# Side-chain changes in a nanobody designed against HigB

Target, the bacterial mRNA interferase HigB: MGETILRIISKKKLRDYYLSNVQAEIPLTERYYKMLDAKAANIFELRQVFNSVDSVYGYTVFNVGGNNYRLITAIHYNTQTCYVRTIWTHAEYDKSINKDKLKRGDL

Starting nanobody, numbered sequentially along the chain: QVQLVESGGGLVQAGGSLRLSCAASGRIIIFYVMGWYRQAPGKQRELVAAITFDGRTRYGDFVKGRFTISRGNAKNTVYLQMNSLSVEDTAVYYCAAIPPLLGIGDLDDESDYAYWGQGTQVTVSS

Predicted starting complex, target first:
């Protein structure tokens, strides 16, 4: 069980997204603060904090705003650092080109 | 977009009190940093008070414990209780807001405040 609060890099990507996707403002902000408060040493512990989080090709993928958004992150549990890679709508996440990006680590 | 509307200004005698209100519309401000600035004629705007979503506050040095910023319960409002007013407090008071995830947590950086009200005049007579 981790003793440190997740560092999130970076707020800018979350902000830039909701400036262009106004419905994402509240859910992304709420998720950001909940992630800052999370203490998890691995994906299993993280799932105890977040109901809809999965490990996908080494990325950690959160459902945000119910089923509307996927927040794609890379979490380094040893340093308790969370790198925000991209935010996709549900539809964008399901596109084959984006699934290929996940497989390649191309985020 | 957020619209901010101030109220509660007016004329008050020195030593008196006023309560300013700021009503926000357009967006829910639960995660916003909310602040009050003031500007006297010919002077630059200066921070009066700011409050974070979790209740942390910052006050301008001139406040010296006389003013209190607060949020309304389950409301899209912010208040400034001003006590022990003096003529030096005469100014236009503006409500201002920092949207979520903007800035680095520096509550007194005017450039971080993205939304501003039209202002309410406070005049303190001797």
């Amino acid at each position: 069980m981790g003793e440190t609060i997740l560092r999130i890099i970076s707020k800018k990507k979350l902000r830039d997204y909701y400036l262009s996707n106004v419905q994402a403002e509240i859910p992304l902000t709420e998720r950001y603060y909940k992630m800052l408060d999370a203490k998890a040493a691995n994906i299993f512990e993280l799932r105890q904090v977040f109901n809809s989080v999965d490990s996908v090709y080494g990325y950690t993928v959160f459902n945000v705003g119910g089923n509307n958004y996927r927040l794609i992150t890379a979490i380094h549990y040893n340093t308790q650092t969370c790198y925000v890679r991209t935010i996709w709508t549900h539809a964008e996440y399901d596109k084959s080109i984006n699934k290929d990006k996940l497989k390649r680590g191309d985020l | 977009q957020v619209q901010l509307v101030e109220s509660g200004g007016g004329l008050v005698q020195a030593g008196g009190s006023l309560r300013l209100s700021c009503a926000a519309s357009g967006r829910i401000i639960i995660f916003y940093v909310m602040g009050w600035y003031r500007q006297a004629p010919g002077k630059q705007r200066e921070l009066v008070a700011a409050i974070t979503f979790d209740g942390r506050t910052r006050y301008g040095d001139f406040v010296k414990g006389r003013f209190t910023i607060s949020r309304g319960n389950a409301k899209n409002t912010v208040y400034l209780q001003m006590n022990s007013l003096s003529v030096e407090d005469t100014a236009v008071y503006y409500c201002a807001a920092i949207p979520p995830l903007l800035g680095i947590g520096d509550l007194d950086d005017e450039s971080d405040y993205a939304y501003w009200g039209q202002g309410t005049q406070v005049t303190v007579s001797s």

All structures, and the effect of every sequence change, were predicted by computation rather than measured.

(1) The first candidate carried F53H in the nanobody's CDR2, where phenylalanine had rested against HigB Y33. The change was predicted to stabilize the complex, and this candidate became the parent, the design on which further changes were made. Histidine met the same tyrosine, so the contacts did not explain the gain, although a smaller, more polar ring may have suited the site.

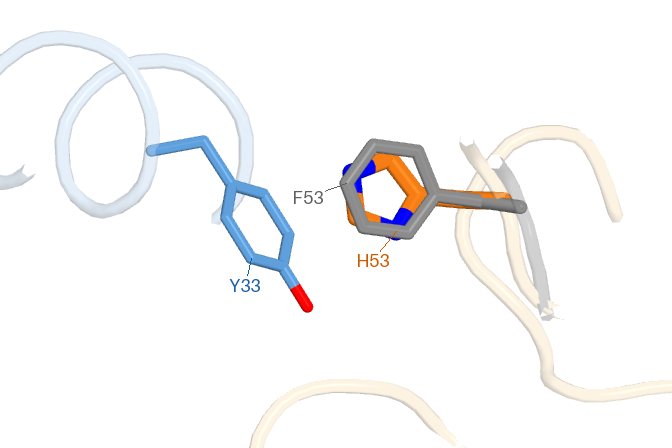
F53H beside HigB Y33, with the old side chain in gray, the new one in orange and the target residue in blue. Only one of the repeated predictions is pictured each time, with dashes for its possible hydrogen bonds; the text goes by what most predictions agree on, which may be fewer bonds.

(2) I28W altered a CDR1 isoleucine that only grazed HigB E25 and I26. The candidate was expected to be a much weaker binder than the parent. It could not be placed reliably on the target, perhaps because the bulky indole disturbed the shape of the loop.

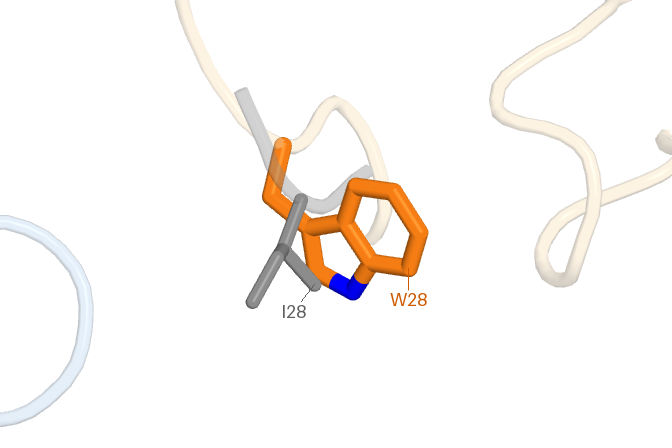
I28W, with no HigB residue near enough to be drawn.

(3) L101D replaced a CDR3 leucine that lay against HigB L14, Y18, T29 and Y32. Severe destabilization of the complex was predicted. No dependable binding arrangement emerged, probably because a carboxylate is costly to strip of water and bury among largely nonpolar and aromatic side chains.

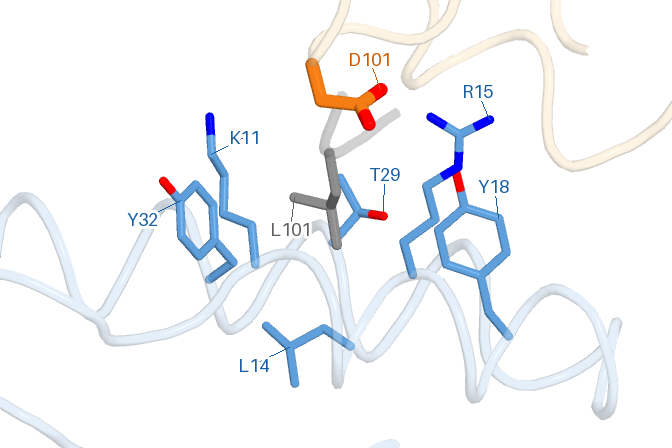
L101D overlaid on the parent's pose, with HigB K11, L14, R15, Y18, T29 and Y32.

(4) I28V+L102F shortened the isoleucine near HigB E25 and I26 and replaced a CDR3 leucine that touched HigB R15. Together the changes were expected to give a stronger binder, and both joined H53 in the new parent. V28 remained at the fringe of the interface, while F102 reached HigB L19 as well as R15. The broader ring offered a plausible explanation, but this candidate alone could not separate the two changes.

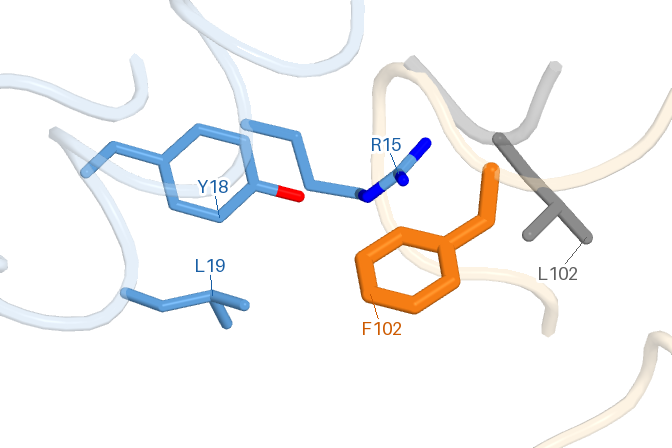
L102F with HigB R15, Y18 and L19.

(5) F102L restored leucine where phenylalanine had contacted HigB R15 and L19, leaving V28 in place. The reversal was predicted to destabilize the complex. Leucine kept only the contact with R15. Phenylalanine therefore appeared to contribute in its own right, possibly by presenting a flat face to the arginine and covering more of the helix.

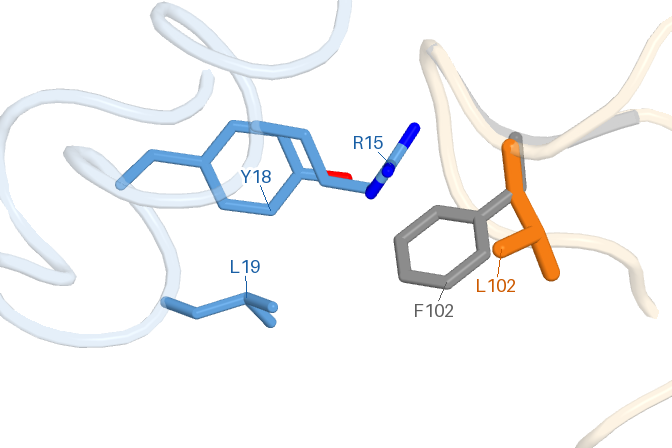
F102L with HigB R15, Y18 and L19.

(6) H53A removed the ring that lay against HigB Y33. A weaker binder than the parent was expected. Alanine made no lasting contact with the target, which suggested that a methyl group was too short to reach the tyrosine that both histidine and phenylalanine had met.

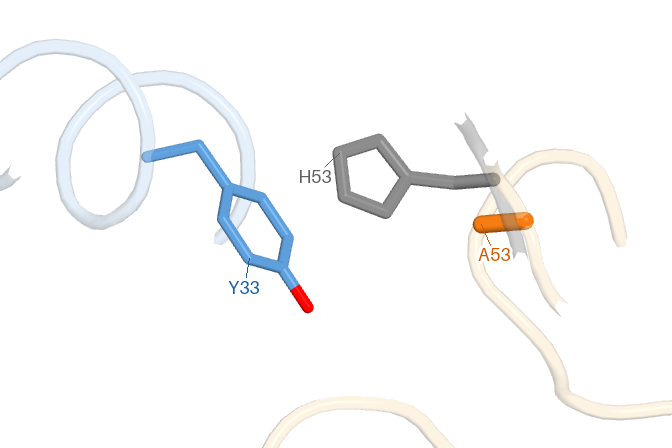
H53A beside HigB Y33.

(7) L101Q exchanged the leucine that, in this parent, touched HigB L14, R15, Y18 and Y32 and made a backbone hydrogen bond to R15. The change was predicted to destabilize the complex greatly, and the nanobody's position became uncertain. Since neutral glutamine fared poorly, as aspartate had, the likely problem was the loss of a hydrophobic side chain rather than charge alone.

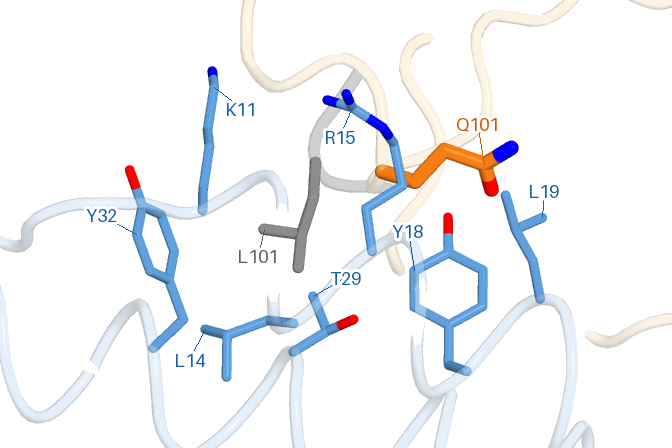
L101Q overlaid on the parent's pose, with HigB K11, L14, R15, Y18, L19, T29 and Y32.

(8) F102Y added a hydroxyl to the ring that contacted HigB R15 and L19. This candidate was expected to be a far weaker binder. Tyrosine stayed against R15 but no longer met L19, and a backbone hydrogen bond from nanobody G103 to HigB K11 disappeared. The hydroxyl may have been poorly accommodated and shifted the loop. Losing L19 could not be the whole reason, since leucine had lost it at less cost.

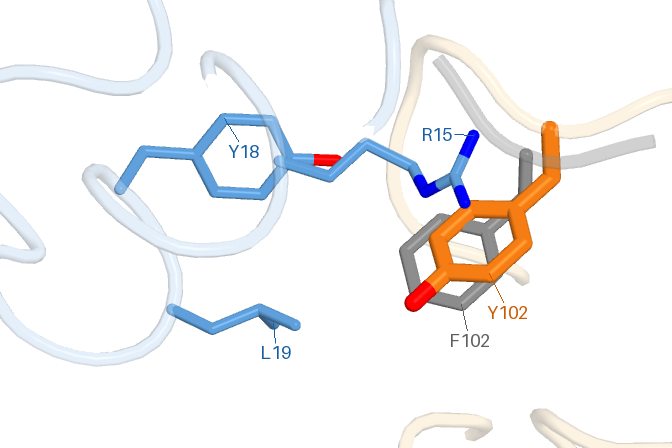
F102Y with HigB R15, Y18 and L19.

(9) G103Y placed a large side chain on the CDR3 residue whose backbone was hydrogen-bonded to HigB K11. Predicted stability was essentially unchanged, and the parent kept its glycine. Tyrosine preserved the bond and added no contact, consistent with a ring that pointed away from the target.

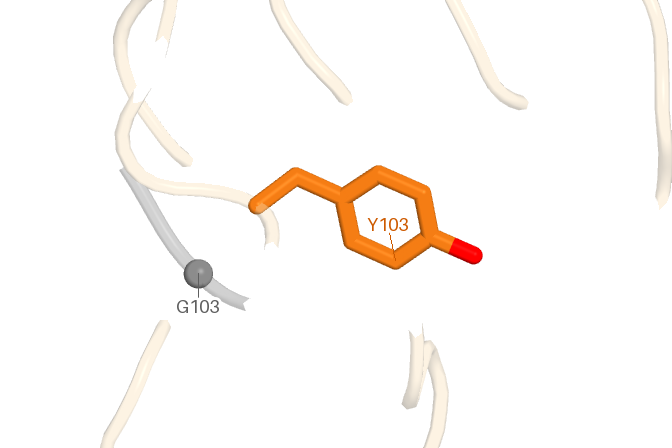
G103Y, with no HigB residue near enough to be drawn.

(10) H53F+F102L returned two positions to their starting residues, replacing the histidine at HigB Y33 and the phenylalanine at HigB R15 and L19. The pair was predicted to destabilize the complex markedly. F53 still met Y33, and L102 touched only R15. The penalty exceeded that of F102L alone, supporting the inference that histidine at 53 brought a benefit of its own.

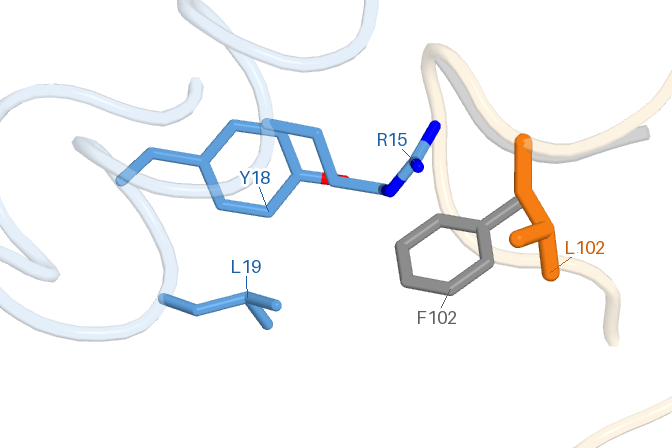
The F102L change of this candidate, with HigB R15, Y18 and L19.

(11) Y32R changed the nanobody's own Y32, a CDR1 residue that lay against HigB E25 and formed a hydrogen bond with it. A much weaker binder was expected. Although arginine could in principle pair with glutamate, no reliable complex was obtained. The site seemed to depend more on the shape of tyrosine and the placement of its hydrogen bond than on an opposite charge.

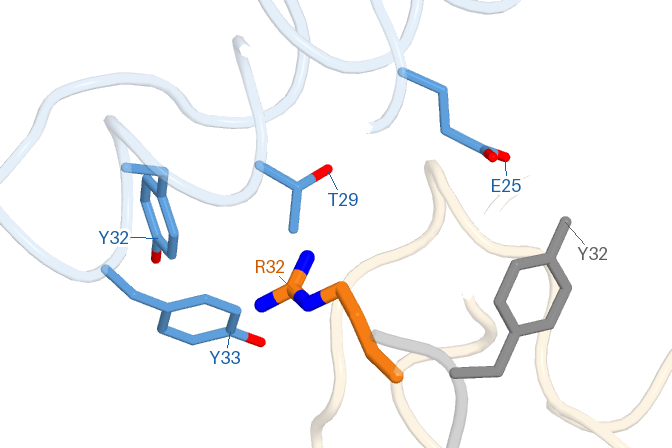
Nanobody Y32R overlaid on the parent's pose, with HigB E25, T29, Y32 and Y33.

(12) P100L+G103Y altered two CDR3 residues. The proline had nestled against HigB Y18, E25 and T29, with a backbone hydrogen bond to Y18, while the glycine backbone had bonded to HigB K11. The combination was predicted to destabilize the complex severely, and no new contacts could be assigned with confidence. Because G103Y alone had been neutral, P100L was the probable cause, perhaps through loss of proline's compact, rigid ring.

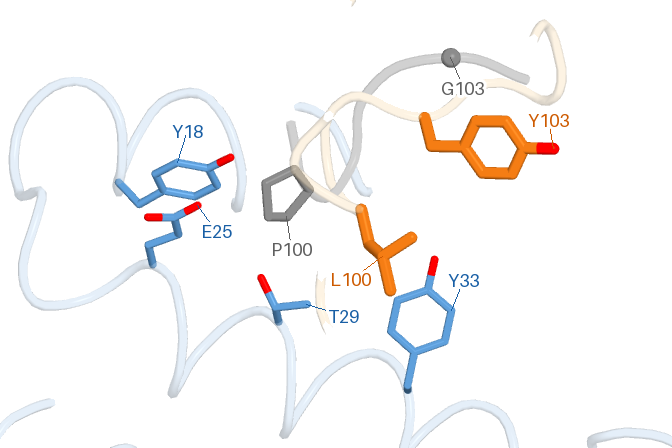
P100L+G103Y with HigB Y18, E25, T29 and Y33.

(13) P100G removed that same ring from its place against HigB Y18, E25 and T29. The result was expected to be a far weaker binder, and it had no well-defined position on the target. Leucine and glycine differ greatly in size but both free the backbone, so proline plausibly held CDR3 in shape as well as supplying contacts.

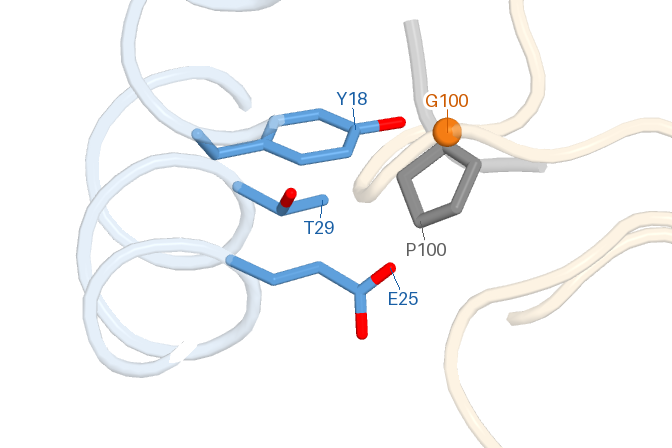
P100G overlaid on the parent's pose, with HigB Y18, E25 and T29.

(14) H53W+L101Q enlarged the ring beside HigB Y33 and replaced the leucine set among HigB L14, R15, Y18 and Y32. These changes were predicted to destabilize the complex greatly, leaving no trustworthy binding geometry. L101Q had done the same alone, so nothing could be concluded about tryptophan at 53.

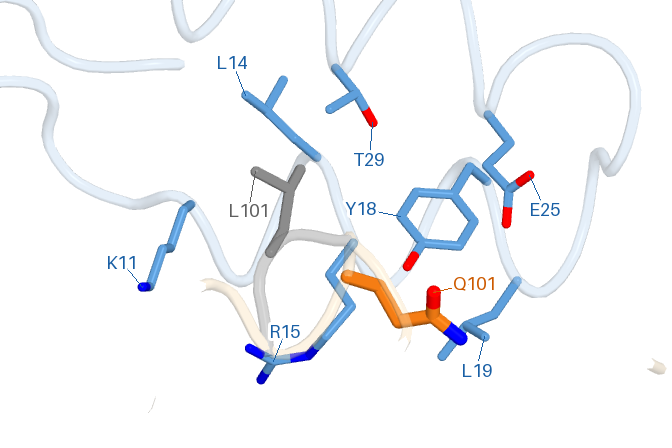
The L101Q change of this candidate overlaid on the parent's pose, with HigB K11, L14, R15, Y18, L19, E25 and T29.

(15) R58K exchanged one positive side chain for another at a CDR2 position with no persistent contact with HigB. The candidate was expected to be a stronger binder and became the parent. Lysine made no steady contact either, and the backbone hydrogen bond from nanobody G103 to HigB K11 was lost. The contacts thus left the gain unexplained, but suggested that this bond was dispensable.

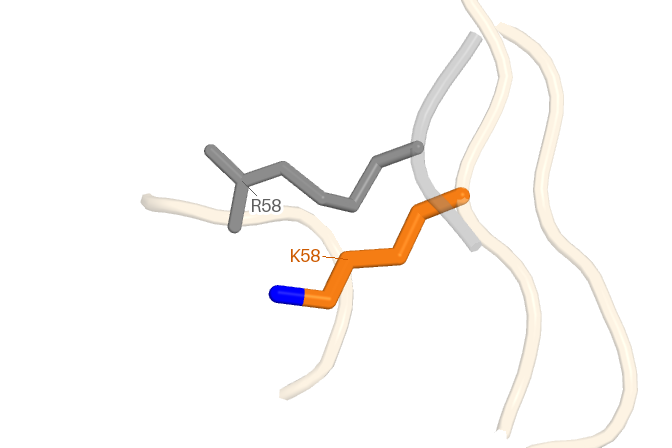
R58K, with no HigB residue near enough to be drawn.

(16) Y32N put a small amide in place of the nanobody tyrosine that touched and hydrogen-bonded to HigB E25. The change was predicted to destabilize the complex sharply, and the binding mode was unresolved. Asparagine can donate a hydrogen bond, as can arginine, so both results pointed to a need for the reach and surface of the aromatic ring.

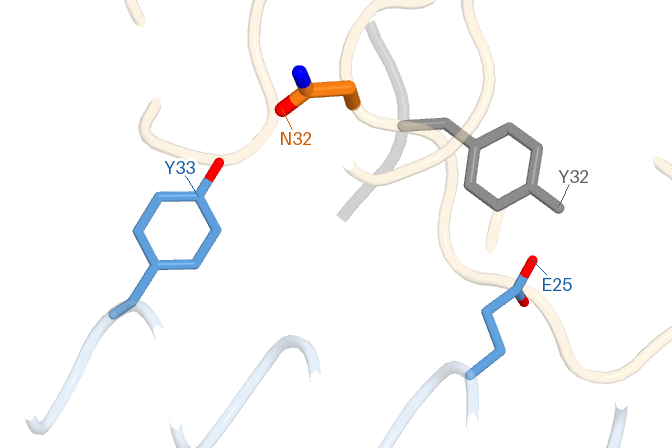
Nanobody Y32N overlaid on the parent's pose, with HigB E25 and Y33.

The best design was candidate 15, which carried I28V+F53H+R58K+L102F and was expected to be a much stronger binder than the starting nanobody.

Its sequence was: QVQLVESGGGLVQAGGSLRLSCAASGRVIIFYVMGWYRQAPGKQRELVAAITHDGRTKYGDFVKGRFTISRGNAKNTVYLQMNSLSVEDTAVYYCAAIPPLFGIGDLDDESDYAYWGQGTQVTVSS

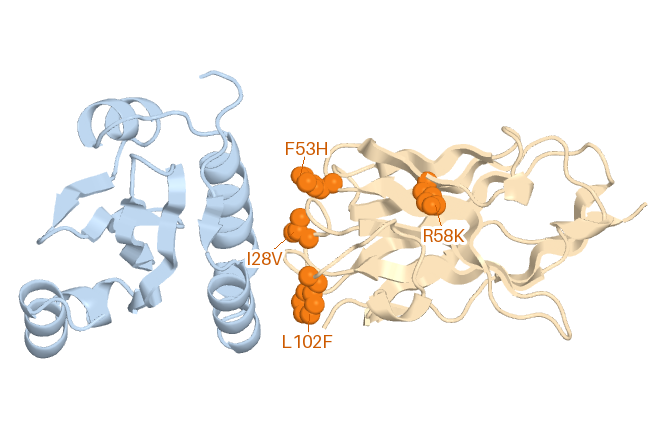
The whole final complex, with HigB in pale blue, the nanobody in pale orange and the side chains that differ from the start as orange spheres.

The predictions favored a binder that covered this helical face of HigB with rings and hydrophobic side chains. In CDR3, that meant a rigid proline at 100 against HigB Y18, E25 and T29, and a nonpolar leucine at 101 among HigB L14, R15, Y18 and Y32, each with a backbone hydrogen bond. At 102, phenylalanine against HigB R15 was preferred to leucine or tyrosine, although its contact with L19 did not persist in the final design.

Outside CDR3, the preferred residues were tyrosine at nanobody position 32, bonded to HigB E25, and histidine at 53 against HigB Y33. Nanobody F31 lay across HigB I26, T29, E30 and Y33, and nanobody R27 met HigB V22, but neither was varied. Lysine was favored at 58 for no evident structural reason, position 103 tolerated tyrosine, and valine at 28 was retained without a test of its own. The predictions argued most strongly against polar residues at 101, replacement of the nanobody's P100 or Y32, a hydroxyl on the ring at 102, and the bulk of tryptophan at 28.